Target, a DUF4926 domain-containing protein from the Terrabacteria group: MMAVREKSTDRQGRPLTPGARVRVLAEQGNPEASVVRVLDDYEVVTVQFEKPTKVERMYKTSEVEVV

Starting nanobody, numbered sequentially along the chain rather than by an antibody scheme: QVQLQESGGGLVQAGGSLRLSCAASERLSSLGTMGWFRQGPGKEREFAAAINWGEDTTYYADSVKGRFTISRDNDKNTVYLQMNSLKPDDTAVYYCAANHVYSGPFAKIAELYSYWGQGTQVTVSS

The predicted pose of the binder on its target:
């Protein structure tokens, strides 16, 4: 029997996939971003903000919410 | 591909100081996170220090807090690790690492870094 990492979910239990829109609860004003990649083994999601410039940041999967 | 080159390692007596440098092949503004990891004899690689670009938020392993300081010089594309009050337990190969992504507190996790230097030996004698 292999150890299987469960599919990563947001704060509300919704699946996280690349391309999904999320609200980032860890940042003031809960800005929206797009999921770039999900690192299931670490319960981390990398998102890309578009404003004021395109930047990528890592958050815990529990710190985002699918829109 | 980002290339990282460490320098500044060497032999130092306990209580002494060294400054490590990590020169990057890109502007530091394109590297969201840079960090230092170390591997002592017979030990697993461990986190030492990291800095996030922009706000310059820093993180330190408990074992080095108050003694080590990470900093950067944007004009030289270089990140430094100032190591003071060195102890024999600080003996290790020190590695510079970088990622384009702003990792925040996840900067402590070695597996999340994309680019690594070759390492520089620091040896602290009693």

All structures and binding effects described here were computed, and none was measured.

## Variant 1: CDR3 positions 106 and 112

The starting nanobody, the first parent, received F106V and L112N. Phe106 had packed against the target's Val44, Met58, Tyr59 and Lys60, and Leu112 against its Leu39, Tyr42 and Met58. The predicted change in binding was a large decrease. The complex could not be placed reliably, possibly because a smaller and a more polar side chain together covered less of this largely hydrophobic surface.

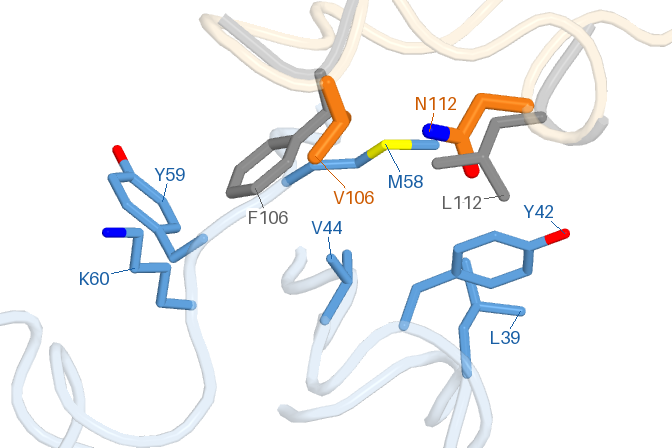
F106V and L112N on the parent's pose near target Tyr42 and Met58, with old side chains gray, new ones orange and target residues blue. Throughout, dashed lines are the polar contacts of just the one model drawn; the discussion ignores those that don't recur across predictions.

## Variant 2: CDR3 positions 101, 102, 103 and 109

This variant combined V101T, Y102W, S103R and I109S. Val101 had rested on target Thr46, Glu56, Arg57 and Met58, while Tyr102 lay against Arg57 and formed backbone-to-backbone hydrogen bonds with Glu56 and Met58. Ser103 had grazed target Met58, and Ile109 had leaned on target Tyr42. In the prediction, it looked like a far worse binder than the parent. Its pose was uncertain, but making two hydrophobic contact residues polar may have contributed.

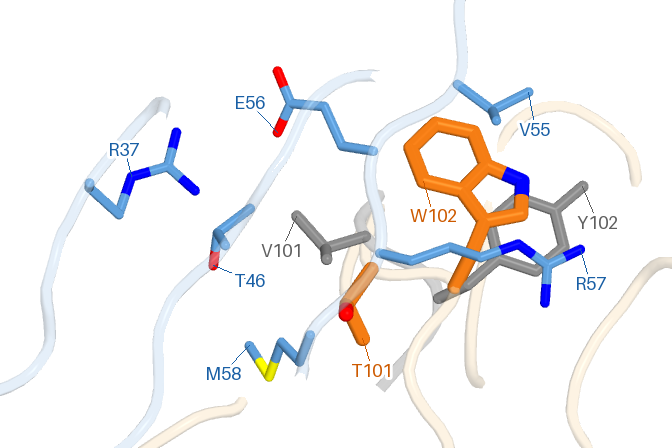
V101T and Y102W on the parent's pose, beside target Thr46, Glu56, Arg57 and Met58.

## Variant 3: CDR3 positions 99 and 102

N99Y enlarged a residue that only brushed target Met58, and Y102M removed the ring lying on target Arg57. The pair was predicted to weaken affinity greatly. No dependable pose emerged. Methionine can make the same backbone bonds as tyrosine, so the lost ring or the new bulk at 99 was a likelier cause.

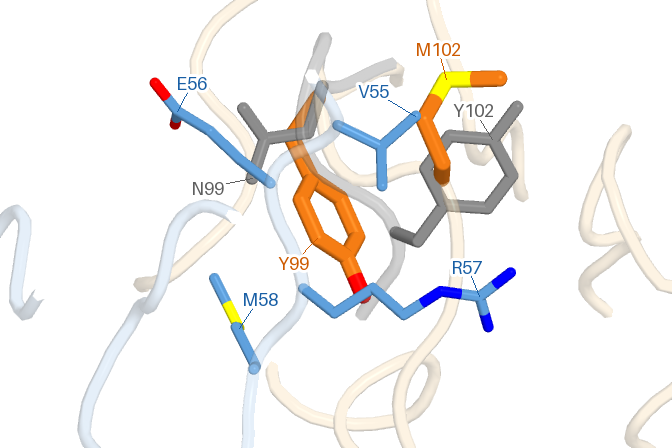
Y102M and N99Y on the parent's pose, beside target Val55 to Met58.

## Variant 4: CDR3 positions 101, 102, 103 and 112

V101T and Y102W, both along target Glu56 to Met58, were joined by S103T near Met58 and L112I at the target's Leu39 and Tyr42. Computed binding decreased. The binding mode was unresolved, though the result suggested that even chemically similar replacements could together disturb the fit.

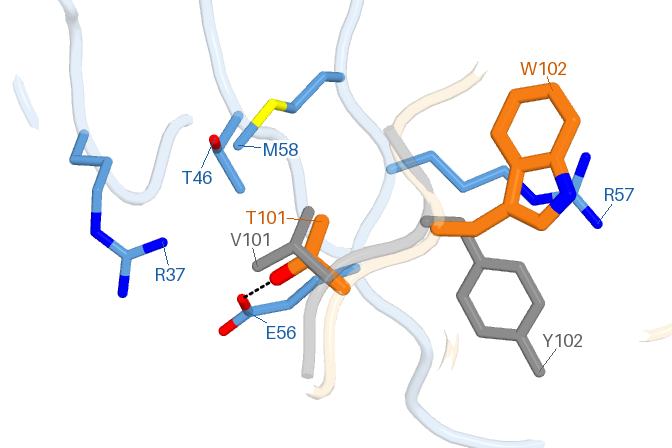
V101T and Y102W near target Thr46, Glu56, Arg57 and Met58.

## Variant 5: CDR3 positions 101, 106, 109 and 112

V101Y, F106Y, I109R and L112Q replaced four hydrophobic residues that had covered the target from Thr46 across Met58 to Tyr42. The modelled variant looked like a much poorer binder than the parent. It had no trustworthy pose. Every substitution added a polar or charged group, which is costly to bury without a partner.

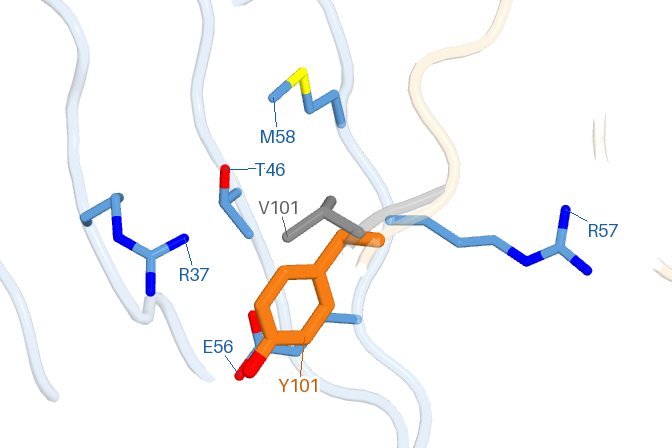
V101Y on the parent's pose, beside target Thr46, Glu56, Arg57 and Met58.

## Variant 6: CDR3 positions 101, 102, 103 and 109

V101I and Y102I altered the residues along target Glu56 to Met58, S103R one at the edge of Met58, and I109L one on target Tyr42. Predicted affinity weakened sharply, and the placement was unreliable. Three of the new side chains were hydrophobic, so hydrophobicity alone did not seem sufficient; shape or the added charge may have mattered.

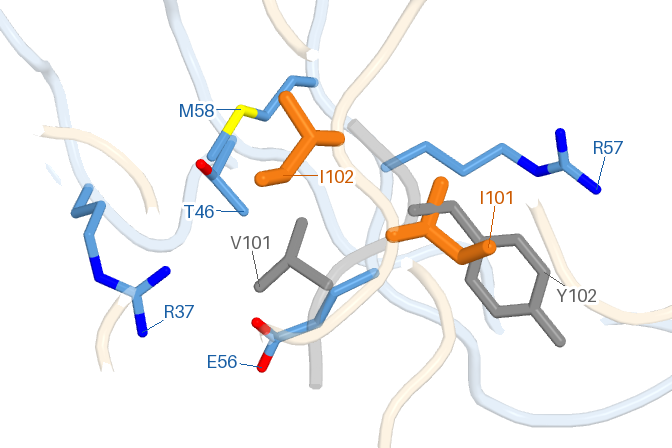
V101I and Y102I on the parent's pose, beside target Thr46, Glu56, Arg57 and Met58.

## Variant 7: CDR3 positions 103 and 112

S103G and L112G removed two side chains that had bordered target Met58, with Leu112 also reaching target Leu39 and Tyr42. The computed effect was a decrease in binding. No clear pose was found. Two glycines could have loosened CDR3 while leaving Met58 less covered.

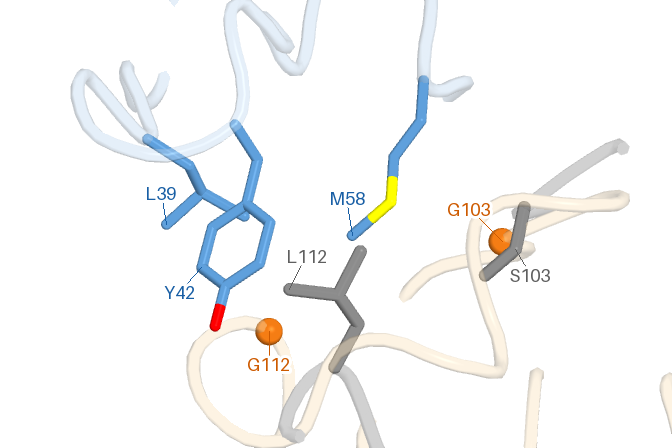
L112G and S103G near target Leu39, Tyr42 and Met58.

## Variant 8: CDR3 positions 101 and 112

V101F put a ring where valine had sat between target Thr46 and Met58, and L112S shortened the leucine on target Leu39 and Tyr42. This was predicted to be a far worse binder than the parent. With the pose unsettled, crowding at 101 was a plausible but unconfirmed explanation.

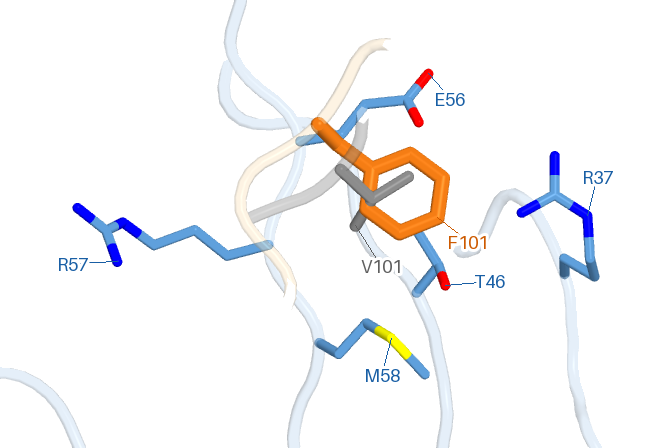
V101F near target Thr46, Glu56, Arg57 and Met58.

## Variant 9: CDR3 positions 99, 102, 103 and 112

N99Y and S103V changed two light contacts with target Met58, while Y102A and L112A trimmed the side chains on target Arg57 and Leu39, respectively. The set was expected to weaken affinity. No firm pose resulted, and the four effects could not be separated, although it shared with variant 3 both N99Y and the loss of the Tyr102 ring.

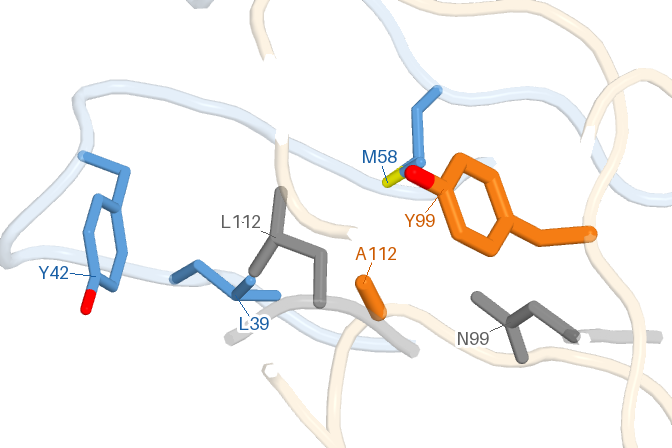
L112A and N99Y near target Leu39, Tyr42 and Met58.

## Variant 10: CDR3 positions 102, 103, 106 and 109

Y102V and F106V removed the rings on target Arg57 and Val44, while S103W and I109F added rings beside target Met58 and Tyr42. Predicted binding showed a large decrease. The pose was doubtful, but aromatic bulk elsewhere in the loop apparently could not replace the original rings.

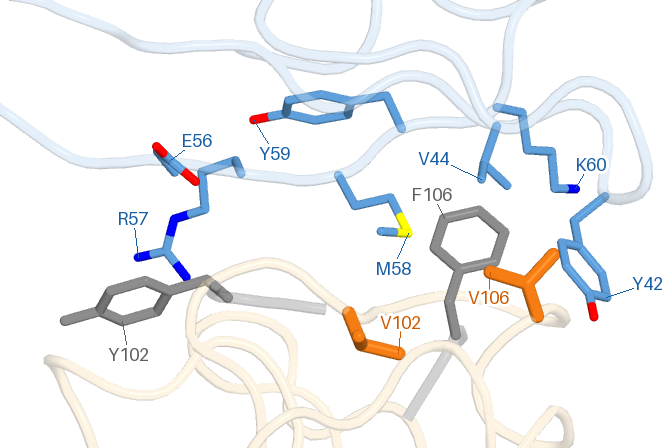
F106V and Y102V near target Val44 and Glu56 to Lys60.

## Variant 11: CDR3 positions 106 and 111

F106Y added a hydroxyl to the ring on target Val44 and Met58 to Lys60, and E111V replaced a glutamate that just reached target Tyr42. The variant looked like a worse binder than the parent in the model. It lacked a credible pose; either the hydroxyl or the missing carboxylate could have been responsible.

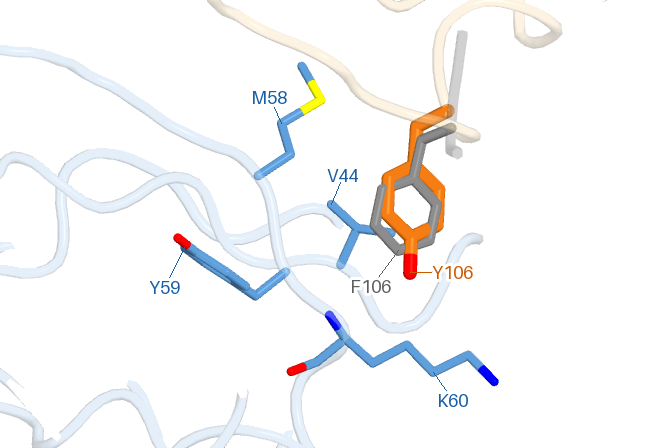
F106Y near target Val44, Met58, Tyr59 and Lys60.

## Variant 12: CDR3 positions 103 and 106

S103V changed the serine skirting target Met58, and F106I the ring spanning target Val44 and Met58 to Lys60. The substitutions were predicted to weaken affinity substantially. Placement was again uncertain. As in variants 1 and 10, a branched aliphatic residue may have been a poor substitute for a broad, flat ring.

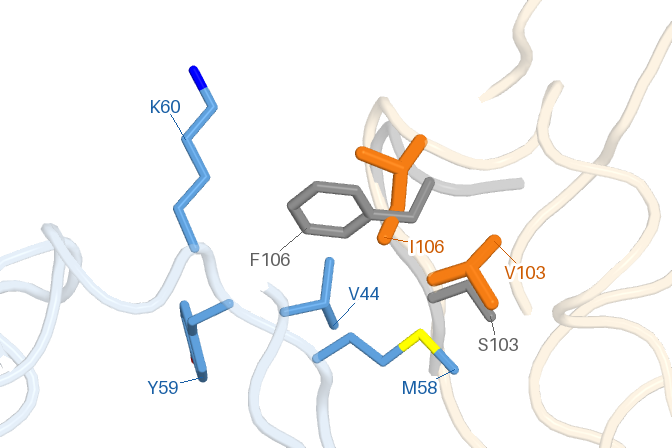
F106I and S103V on the parent's pose, beside target Val44, Met58, Tyr59 and Lys60.

## Variant 13: CDR3 positions 103 and 112

S103M lengthened the residue grazing target Met58, and L112A shortened the one on target Leu39, Tyr42 and Met58. The predicted change in binding was a large increase, and this variant became the parent.

Met103 now packed against target Met58, and the Ala112 backbone hydrogen-bonded to target Arg37. Binder Ile109 reached target Val44 and binder Glu111 hydrogen-bonded to target Tyr42, though Val101 lost its contact with Met58. Flexible, unbranched methionine probably suited the hydrophobic surface, while alanine may have let the loop settle differently. Neither was tested alone, and L112A had also appeared in the weaker variant 9.

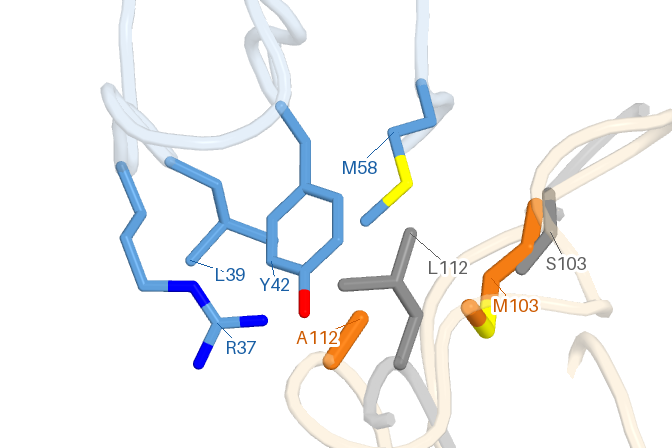
L112A and S103M near target Arg37, Leu39, Tyr42 and Met58.

## Variant 14: positions 54 and 102

G54R changed a CDR2 residue with no persistent target contact, and Y102D replaced the ring on target Arg57. The computed variant looked like a worse binder than its parent. Asp102 kept the backbone bonds and formed a salt bridge with target Arg57, but binder Arg54 pressed against that same positive residue. Val101 regained target Met58, and Glu111 stopped packing on target Tyr42. Charge repulsion in this pose, or the loss of the ring, may have outweighed the salt bridge.

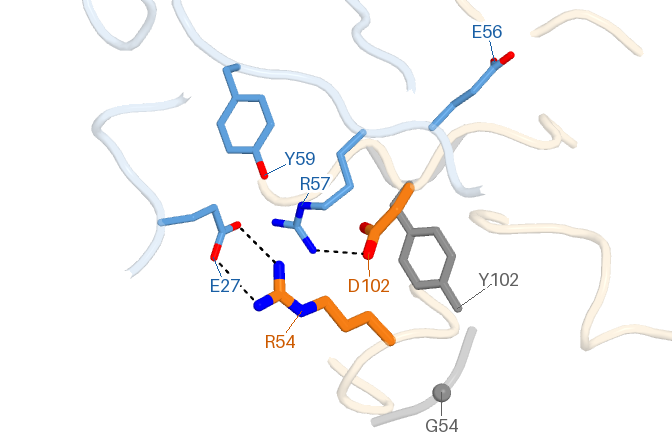
Y102D and G54R near target Glu27, Glu56, Arg57 and Tyr59.

## Variant 15: CDR2 positions 54 and 55

G54R was paired with E55G, at two positions that had no lasting contact with the target. The pair was predicted to weaken affinity. Neither new residue made a steady contact, so the contacts did not explain the result. A more positive CDR2 may have been less compatible with target Arg57.

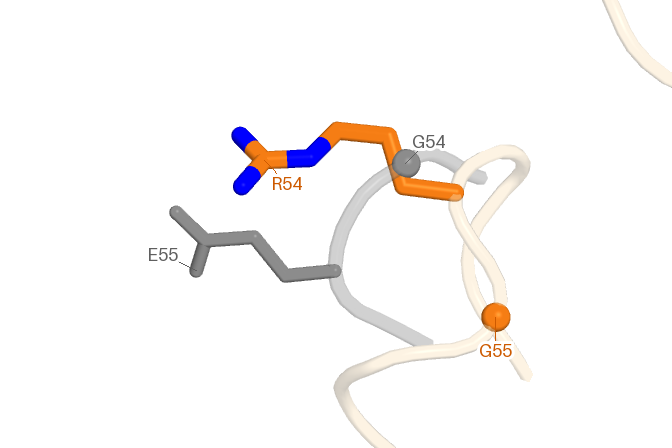
E55G and G54R, with the parent laid onto the new pose and no target residue close enough to draw.

## Variant 16: positions 30, 54, 108 and 114

S30N in CDR1, G54R in CDR2, and K108Y and S114D in CDR3 all replaced residues without stable target contacts. Computed binding increased, and all four were carried into the new parent.

Asp114 formed a salt bridge with target Arg37, whose backbone hydrogen bond with the binder shifted from Ala112 to Glu111. Tyr108 lightly touched target Tyr42, while Asn30 and Arg54 made no steady contact. The added charge pair and aromatic contact were plausible contributors. G54R, now seen in both weaker and stronger variants, had no clear effect of its own.

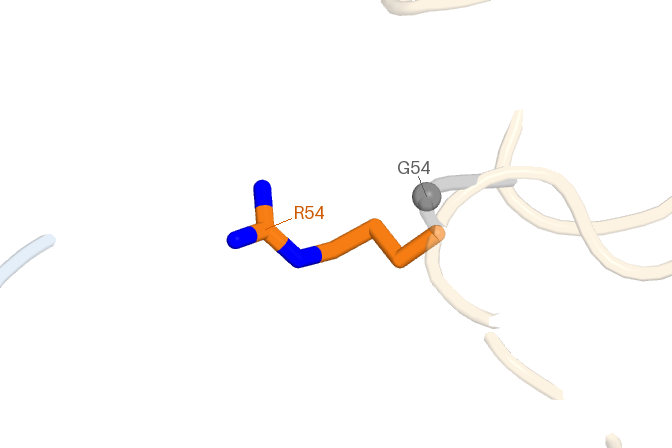
G54R, with no target residue close enough to draw.

## Variant 17: positions 28 and 114

L28T changed a CDR1 residue with no regular target contact, and D114E lengthened the acid paired with target Arg37. In the prediction, this looked like a better binder than the parent, which it replaced.

Neither new residue contacted the target steadily, and both the salt bridge and Glu111's backbone bond to target Arg37 disappeared. Instead, binder His100 packed against and hydrogen-bonded to target Glu56, and Tyr102 extended onto target Val55. The benefit was probably indirect, through a closer fit along this strand.

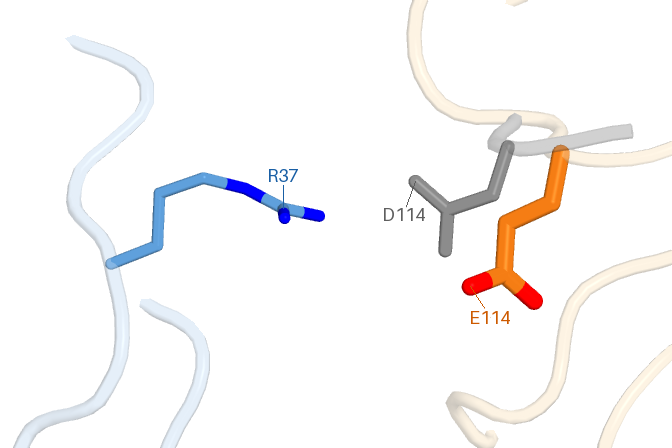
D114E near target Arg37.

## Variant 18: CDR3 positions 102 and 106

Y102N removed the ring on target Val55 and Arg57, and F106Y modified the one on target Val44 and Met58 to Lys60. They were predicted to weaken affinity. Asn102 retained the backbone bonds and the Arg57 contact but no longer reached Val55, whereas Tyr106 kept all of phenylalanine's partners. Ile109 gained target Val44, and Val101 lost target Met58. Reduced coverage of the strand was a likely cost, though the new hydroxyl could also have contributed.

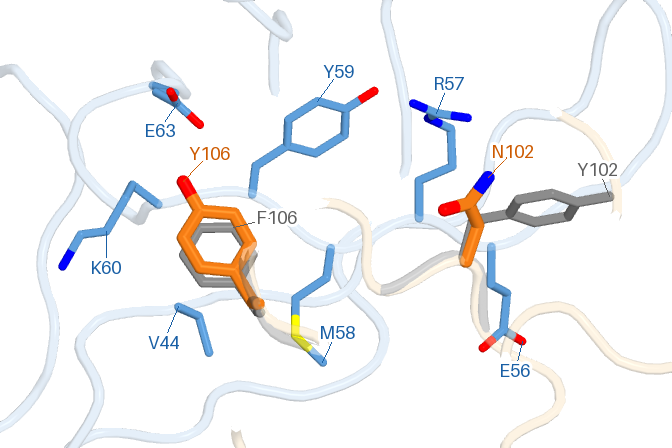
F106Y and Y102N near target Val44 and Glu56 to Lys60.

## Variant 19: CDR3 positions 101 and 112

V101P replaced the valine on target Thr46 and Glu56 to Met58, and A112V enlarged an alanine that only skimmed target Leu39 and Met58. The modelled change in binding was a large decrease. Val112 packed on Leu39, but Pro101 reached only Thr46 and Glu56, and binder His100 lost its hold on Glu56. Proline's constrained backbone probably distorted the segment that followed the target strand.

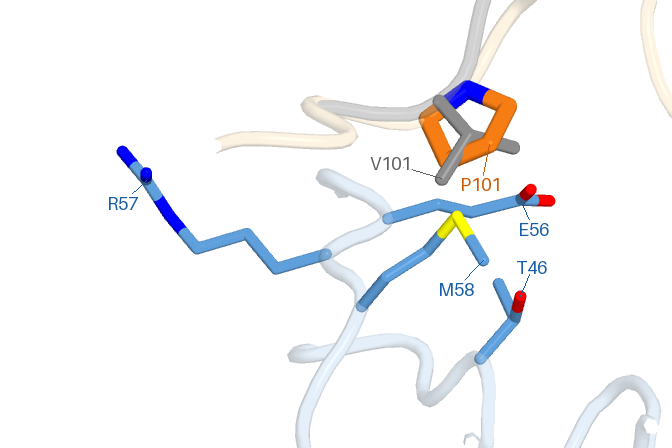
V101P near target Thr46, Glu56, Arg57 and Met58.

## Final design

The best design was variant 17: QVQLQESGGGLVQAGGSLRLSCAASERTSNLGTMGWFRQGPGKEREFAAAINWREDTTYYADSVKGRFTISRDNDKNTVYLQMNSLKPDDTAVYYCAANHVYMGPFAYIAEAYEYWGQGTQVTVSS

It carried L28T, S30N, G54R, S103M, K108Y, L112A and S114E. It was predicted to bind far better than the starting nanobody, and its interface was modelled with confidence.

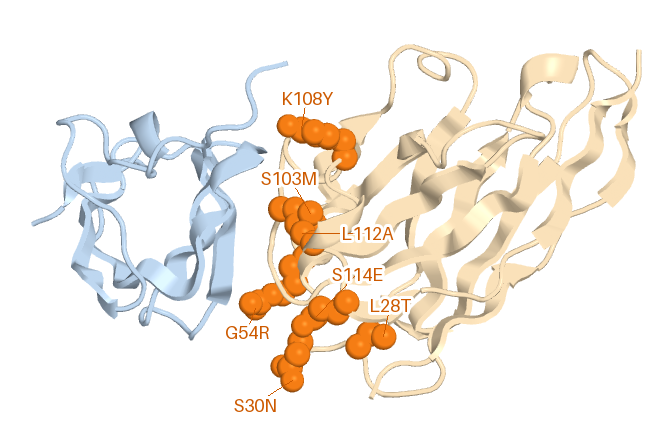
The final complex, with the target pale blue, the binder pale orange and side chains that differ from the start as orange spheres.

## What the predictions favored

The predictions favored a CDR3 lying along the target's Val55 to Lys60 strand and covering Met58. Binder position 101 suited a compact valine, 102 a tyrosine that paired through its backbone and covered Val55 and Arg57, and 106 a phenylalanine spanning Val44 and Met58 to Lys60. Every variant that changed one of these three fared worse, although always with other substitutions present.

Around that core, the favored binder had a flexible hydrophobic methionine at 103, a small alanine at 112, and Tyr108 and Ile109 against target Tyr42. Its polar contacts were His100 with target Glu56, Glu111 with target Tyr42, and Glu55 in a salt bridge with target Arg57.

The predictions argued against proline or large rings at 101, against losing the rings at 102 and 106, and against making several core residues polar at once. An added salt bridge was no guarantee of better predicted binding: the one from position 102 came in a weaker variant, and the one to target Arg37 proved dispensable.